# An antibody Fv against a bacterial peptidase S24/S26 domain

Target, a bacterial peptidase S24/S26A/S26B/S26C domain-containing protein, or possibly one domain of it: MLGKSKTYVLRVKGDSMIEDSVQDGDFIIVEEKNTANNGEMVIAMLNENEVTLKRYYREKDKIRLQPANQNLKPIFVQEENVKIQGIVIGLLRKFK

Starting Fv: VH: EVQLVQSGAEVKKPGESLKISCKGSGYTFTKGPIGWVRQMPGKGLEWMGIISPYKDETRYSPSFQGQVTISADKSITTAYLQWSSLKASDTAMYYCARLNMYGSLAYWGQGTLVTVSS VL: DIVMTQTPLSSPVTLGQPASISCRSSQSLDDSNGFNFLSWLQQRPGQPPRLLIYDADTRNSGVPDRFSGSGAGTDFTLKISRVEAEDVGVYYCMQYKDEPLTFGGGTKVEIK

Backbone model:
């Protein structure tokens, strides 16, 4: 049964999730949600002004936002400074 | 402009109680946990503990567990440090400090000097 | 508890010359993900501490670029490229990987 959750589509910019097969220019299907489980790919807002696409991990008294790109460092932030905007539930790629 | 303004200097006798304050402004109080740091005269810095108004959670350094109480009042954006019974060895400068989003002590109050003597 | 060891205890420096302060931790401050939970604080005489550097090498807002941090794991360095009179004070490293947060013993920088 499809829930009543709102979903929307975003175009990916950048390569922070390339090692999870999400490429620059892909479209991701996002379920609007304000919580996440460990390992979920999320759209998160940091400190009310920066939006990022990362894997979410709760670590004791910190949140780790993990890129899937060995050339990028994770972001460690306080829980109160991260707002989950949605969970990535699908991927669309247009081949031309 | 994040600001932390602490209550004024205190002169106390051993055995007296004390509650000092740290009022935060220029930010959303629940987005910045407040820590307390002791500096004994001529000495370095010691982390005493932290309160997260967001989580309604207080944590203490083992060295200060049971020695002090850390609390906050969200309605007036104020954190507190208190003793039920002061000792002469509690004579020190006490700072409050707010964490930045990365967890480091980025914003500091001006300090509250507490002097405990007979 | 993670023990932080600072050297030197005192660093008298000629005005305009560089200063270098070392900090060693008893455990790695890298959480295997490339972040180093190490900060540098400055305490000028009669003033509260001030955050200079976090994540070992990231300058806090408003901190002059003559201050730089480096290192990883257990060994970290704060450098002041050209010491100015306003840089006199005590410098502390601080780890924020694990509670309790712990500080180095401090390094006094003074003009000779």

The site centres on the target segment from K73 to N81. A strand carrying F76, V77 and Q78 runs into an acidic loop at E79 and E80, with D61, K62, R64 and Q66 nearby. The heavy chain covers the end from V77 to N81, and the light chain sits over P74 and F76.

Binder residues carry H: or L: for the heavy or light chain, and target residues have no prefix. Numbering is sequential along each chain and follows no antibody scheme. All the structures and binding effects here come from computation rather than measurement. Each variant is compared with the baseline, the best design up to that point.

## First look at the acidic loop and the F76 surface

With H:P33R in CDR-H1, predicted affinity rises. The proline simply rests against E80. Arginine keeps that contact and forms salt bridges with D61, E79 and E80, although H:S52 loses its hydrogen bond to E80 and L:N33 comes off F76. A long, positive side chain suits a cluster of carboxylates, which probably explains the gain. This variant becomes the baseline.

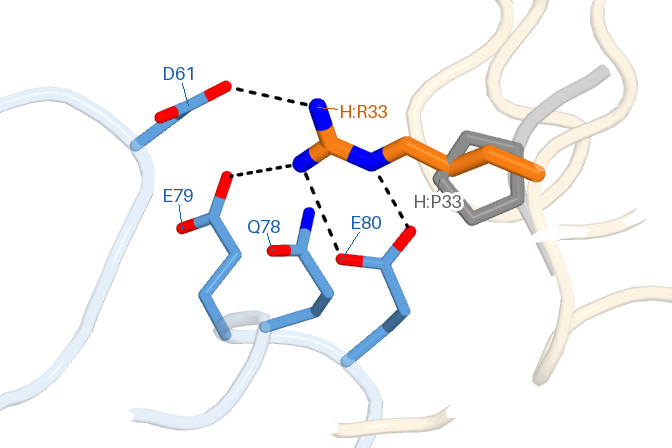
H:P33R with target D61, Q78, E79 and E80, showing the old side chain in gray, the new one in orange and the target's residues in blue. These views use one predicted model apiece and draw its polar contacts as dashes; some don't hold up in repeat predictions, and the text doesn't count them.

Next is L:F35V in CDR-L1, and the resulting Fv is modelled to bind about as tightly as the baseline. The phenylalanine lies against F76, whereas the smaller valine meets K73 and P74 as well. Elsewhere, H:R33 trades E79 for Q78 and H:S52 regains E80, while L:D31 leaves F76 and L:F37 leaves K62. The gains and losses may cancel, and the baseline keeps phenylalanine.

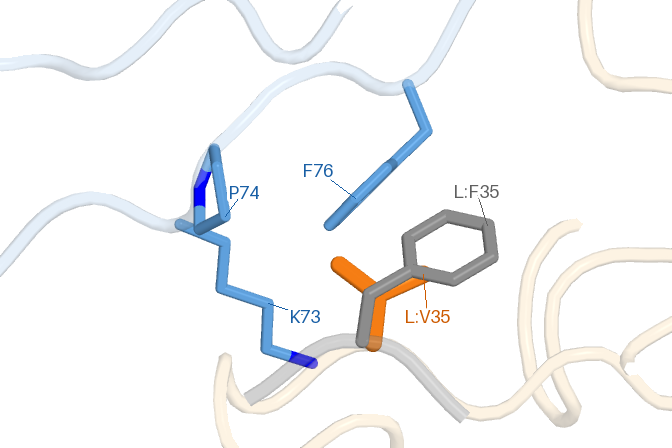
L:F35V with target K73, P74 and F76.

## The heavy chain around Q78 and E80

According to the model, H:L99T in CDR-H3 likely enhances binding. Leucine only grazes Q78 and cannot hydrogen-bond to it through its side chain, whereas threonine does. Nearby, H:R33 gives up its E79 salt bridge but settles against Q78 and bonds to the D61 backbone, and H:S52 recovers its bond to E80. A small polar residue seems to fit this network better, and the substitution is carried forward.

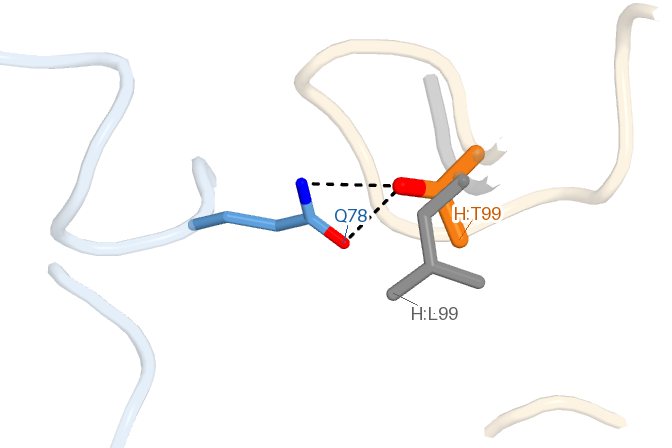
H:L99T with target Q78.

With H:R33H included, the Fv is expected to underperform the baseline. Histidine still touches Q78 and hydrogen-bonds to E80, but the salt bridges and all contact with D61 at this position disappear, as does the H:S52 bond to E80. Being shorter and mostly neutral, histidine presumably cannot span the acidic residues as arginine does.

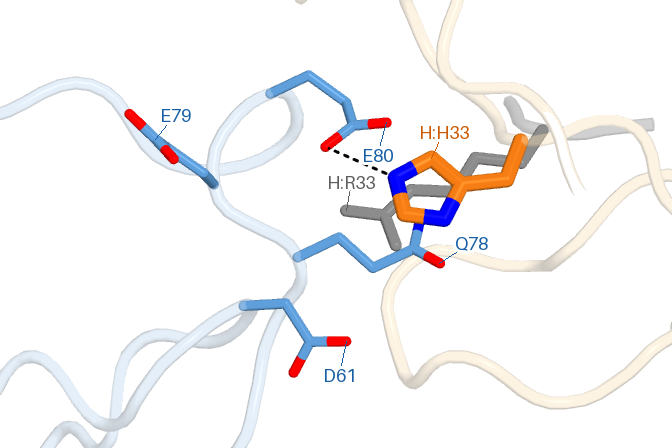
H:R33H with target D61, Q78, E79 and E80.

As for H:R33N, it weakens predicted affinity sharply. Of arginine's interactions, asparagine offers only a hydrogen bond to E80 in return. The neighbours suffer too: H:S52 lets go of E80, and both H:T99 and the H:N100 backbone lose their bonds to Q78. That wider disruption may contribute to the size of the drop. Arginine stays.

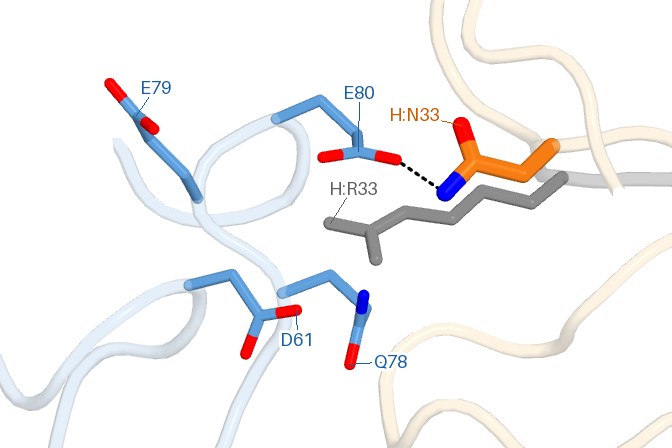
H:R33N with target D61, Q78, E79 and E80.

## The light-chain loops and the CDR-H2 flank

Should the binder carry L:Y96E in CDR-L3, its affinity is predicted to hold steady. The tyrosine just brushes K62. A glutamate could in principle pair with that lysine, but it makes no lasting contact with the target, and the baseline is unchanged.

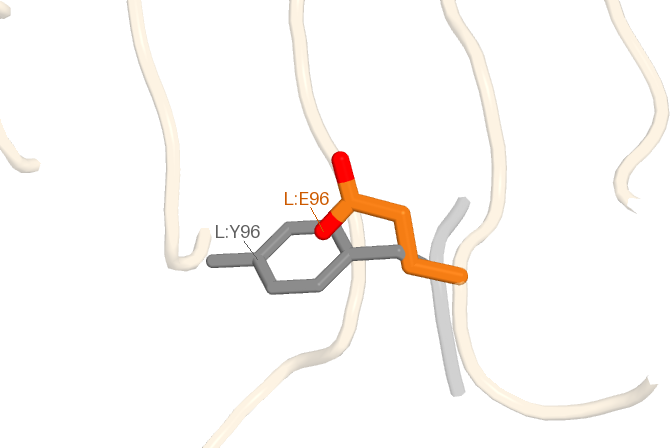
L:Y96E, with no target residue near enough to draw.

The next variant combines H:Y54M in CDR-H2, L:F37I in CDR-L1 and L:D57E in CDR-L2, and it is computed to be a looser binder. Methionine covers E79 and E80 as tyrosine does, and position L:57 has no stable contact with either side chain. Isoleucine at L:37, however, loses the ring's contacts with K62 and F76. L:D31 and L:F35 also come away from F76 and the L:D55 salt bridge to K73 breaks, though the H:Y102 backbone gains a bond to K62. Uncovering F76 is a plausible cause, but no single substitution can be blamed. None is kept.

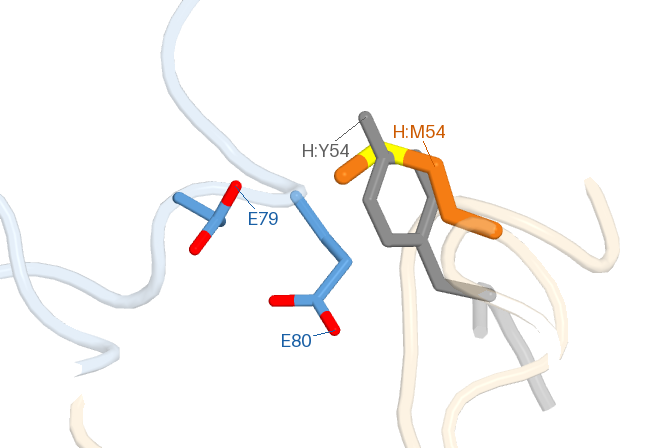
H:Y54M with target E79 and E80.

From what the model says, L:N33Y in CDR-L1 likely has little effect on binding. Tyrosine preserves the asparagine's contacts with P74 and F76, and it also leans on R64 and hydrogen-bonds to it. The contacts do not explain why these additions bring no benefit. The baseline stands.

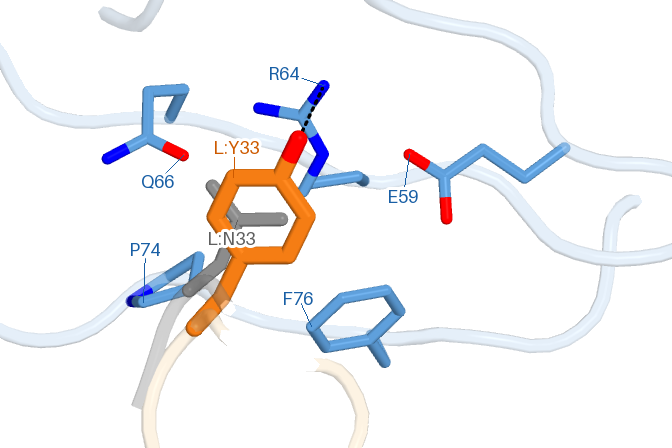
L:N33Y with target E59, R64, Q66, P74 and F76.

When L:S32Y, L:N33Q and L:F35V are included together in CDR-L1, the Fv is predicted to outbind the baseline. Neither serine nor tyrosine at L:32 holds a persistent contact. Glutamine at L:33 stays on P74, leaves F76 and hydrogen-bonds to Q66, perhaps thanks to its extra length. Valine at L:35 again extends the contact from F76 to K73 and P74. Since valine alone is neutral on an earlier baseline and the other two are not tested separately, the credit belongs to the set. All three enter the baseline.

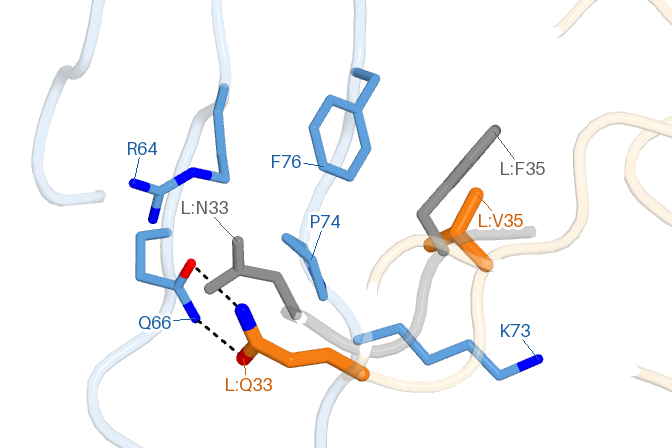
L:N33Q and L:F35V with target R64, Q66, K73, P74 and F76.

The combination of H:S52D in CDR-H2, H:T99G in CDR-H3 and L:G34S in CDR-L1 greatly weakens modelled affinity. Aspartate at H:52 replaces a hydrogen bond to E80 with a negative charge beside that carboxylate. Glycine at H:99 has no hydroxyl to offer Q78, and serine at L:34 loses the backbone bond that glycine makes to K73. The bonds from the H:N100 backbone to Q78 and from L:Q33 to Q66 also go, while L:Y32 picks up R64. Each substitution could do harm, and their shares cannot be separated. All are discarded.

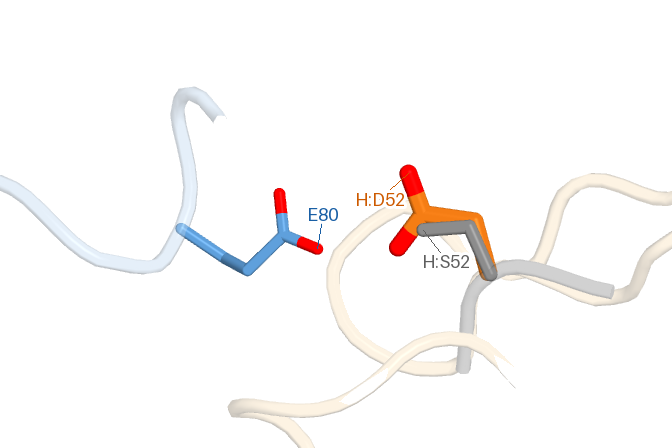
H:S52D with target E80.

## The D61 and E80 patch and the surrounding loops

Should the binder carry H:R33A, its predicted affinity falls. A methyl group scarcely reaches E80 and replaces none of arginine's interactions with D61 or Q78. The H:R59 salt bridge to D61 is lost as well, with the hydrogen bonds from H:S52 to E80 and H:T99 to Q78. L:F37 gains contact with K62, apparently too little to compensate, so arginine is retained.

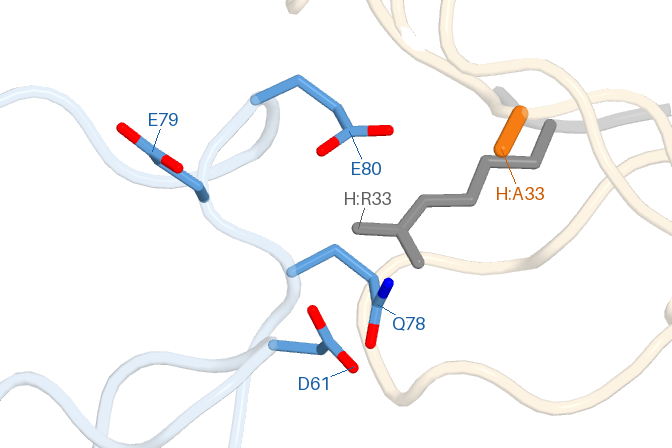
H:R33A with target D61, Q78, E79 and E80.

With H:R33Y under evaluation, the result is a far looser binder in the model. The ring lies against Q78 and E80 but carries no charge and misses D61. H:S52 loses its bond to E80 and H:K55 no longer lies along E79, while the H:Y102 backbone bonds to K62. Bulk seems a poor replacement for charge, though the contacts do not show why tyrosine costs more than alanine. It is not adopted.

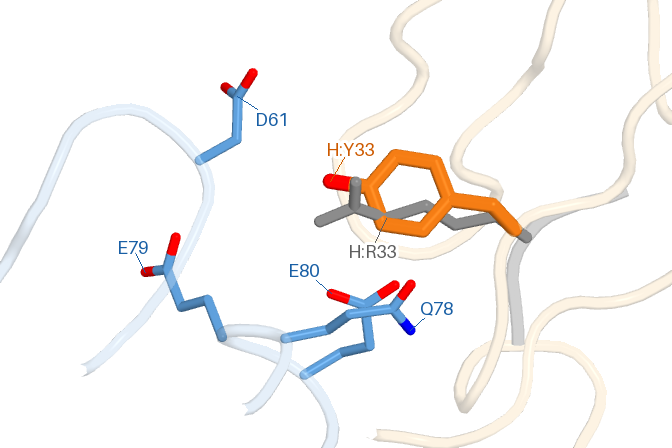
H:R33Y with target D61, Q78, E79 and E80.

The model suggests that H:N100S in CDR-H3 leaves binding much the same. Both residues hydrogen-bond to Q78 through the backbone, which probably makes this side-chain exchange unimportant. The baseline keeps asparagine.

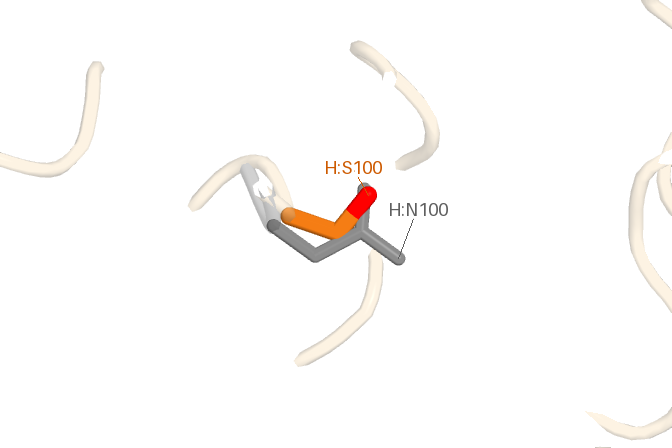
H:N100S, with no target residue near enough to draw.

With L:Y96D in place, the Fv is expected to track the baseline closely. Aspartate, like tyrosine, makes only glancing contact with K62, and a new bond from the H:Y102 backbone to that lysine brings no evident advantage. As with glutamate here, no salt bridge forms, so the position appears peripheral. Tyrosine remains.

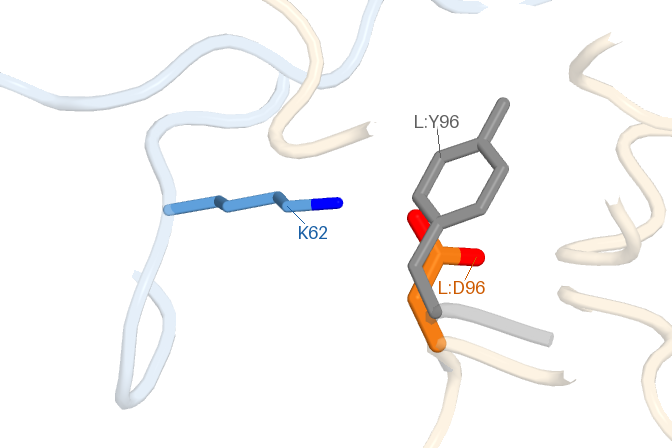
L:Y96D with target K62.

Turning to H:R33E, the substitution weakens computed affinity. Glutamate hydrogen-bonds to Q78, but it abandons D61 and puts a negative charge next to E80. Also lost are the H:S52 bond to E80, the packing of H:K55 against E79 and the H:R59 salt bridge to D61. Losing the positive charge is the likely common thread at H:33, although the contacts leave it unclear why reversing it costs less than introducing tyrosine. Arginine is kept.

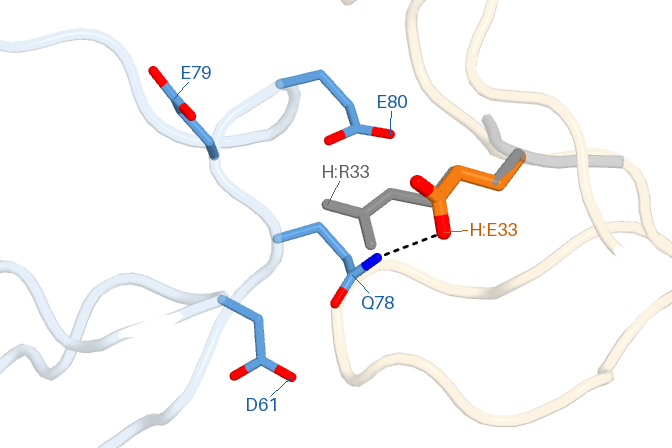
H:R33E with target D61, Q78, E79 and E80.

If the binder carries L:D31Q in CDR-L1, its predicted affinity holds steady. Both side chains rest on F76, which suggests that this contact does not need the charge. Added contacts from H:R33 to D61, the H:Y102 backbone to K62 and L:Y32 to R64 make no clear difference, and the substitution is not carried forward.

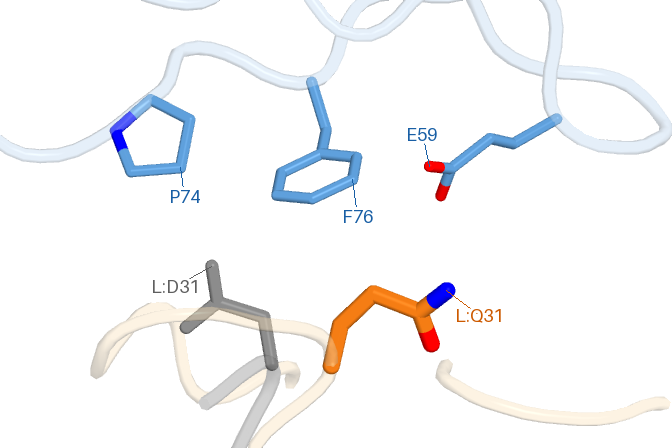
L:D31Q with target E59, P74 and F76.

## The interface as a whole

The best design carries H:P33R, H:L99T, L:S32Y, L:N33Q and L:F35V, and it is predicted to bind far better than the starting Fv, with a confidently modelled interface.

Final Fv: VH: EVQLVQSGAEVKKPGESLKISCKGSGYTFTKGRIGWVRQMPGKGLEWMGIISPYKDETRYSPSFQGQVTISADKSITTAYLQWSSLKASDTAMYYCARTNMYGSLAYWGQGTLVTVSS VL: DIVMTQTPLSSPVTLGQPASISCRSSQSLDDYQGVNFLSWLQQRPGQPPRLLIYDADTRNSGVPDRFSGSGAGTDFTLKISRVEAEDVGVYYCMQYKDEPLTFGGGTKVEIK

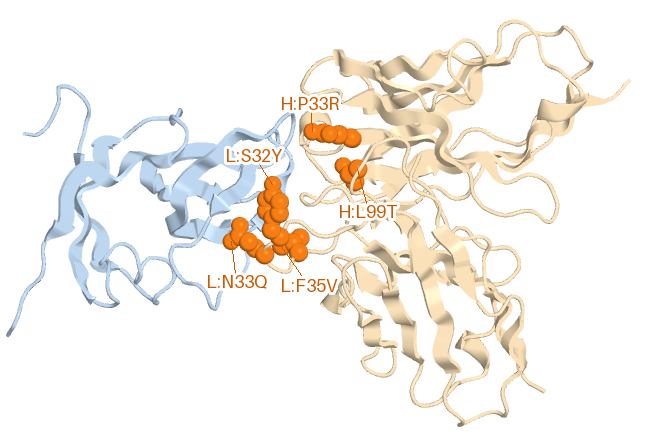
The final complex, with the target in pale blue, the binder in pale orange and the side chains that differ from the start as orange spheres.

The predictions most clearly favor a long, positive side chain at H:33, where arginine links D61 and E80 and outranks proline, histidine, asparagine, alanine, tyrosine and glutamate. Around it, H:K55 pairs with E79, H:R59 pairs with D61, H:S52 hydrogen-bonds to E80 and H:Y54 covers the acidic loop.

Along the strand, they favor threonine over leucine at H:99, where a small polar side chain can bond to Q78. The backbones of H:N100 and H:M101 also hold Q78, while the side chains of H:M101 and H:Y102 cover V77. In CDR-L1, the preferred arrangement has L:Y32, L:Q33 and L:V35 together, with the amide reaching Q66 and the compact valine against K73, P74 and F76.

The predictions argue against acidic residues beside E80 and, on the less direct evidence of combined substitutions, against removing the H:T99 hydroxyl, replacing L:G34 or taking the L:F37 ring off F76. The exchanges tried at L:31, L:96 and H:100 offer no predicted gain.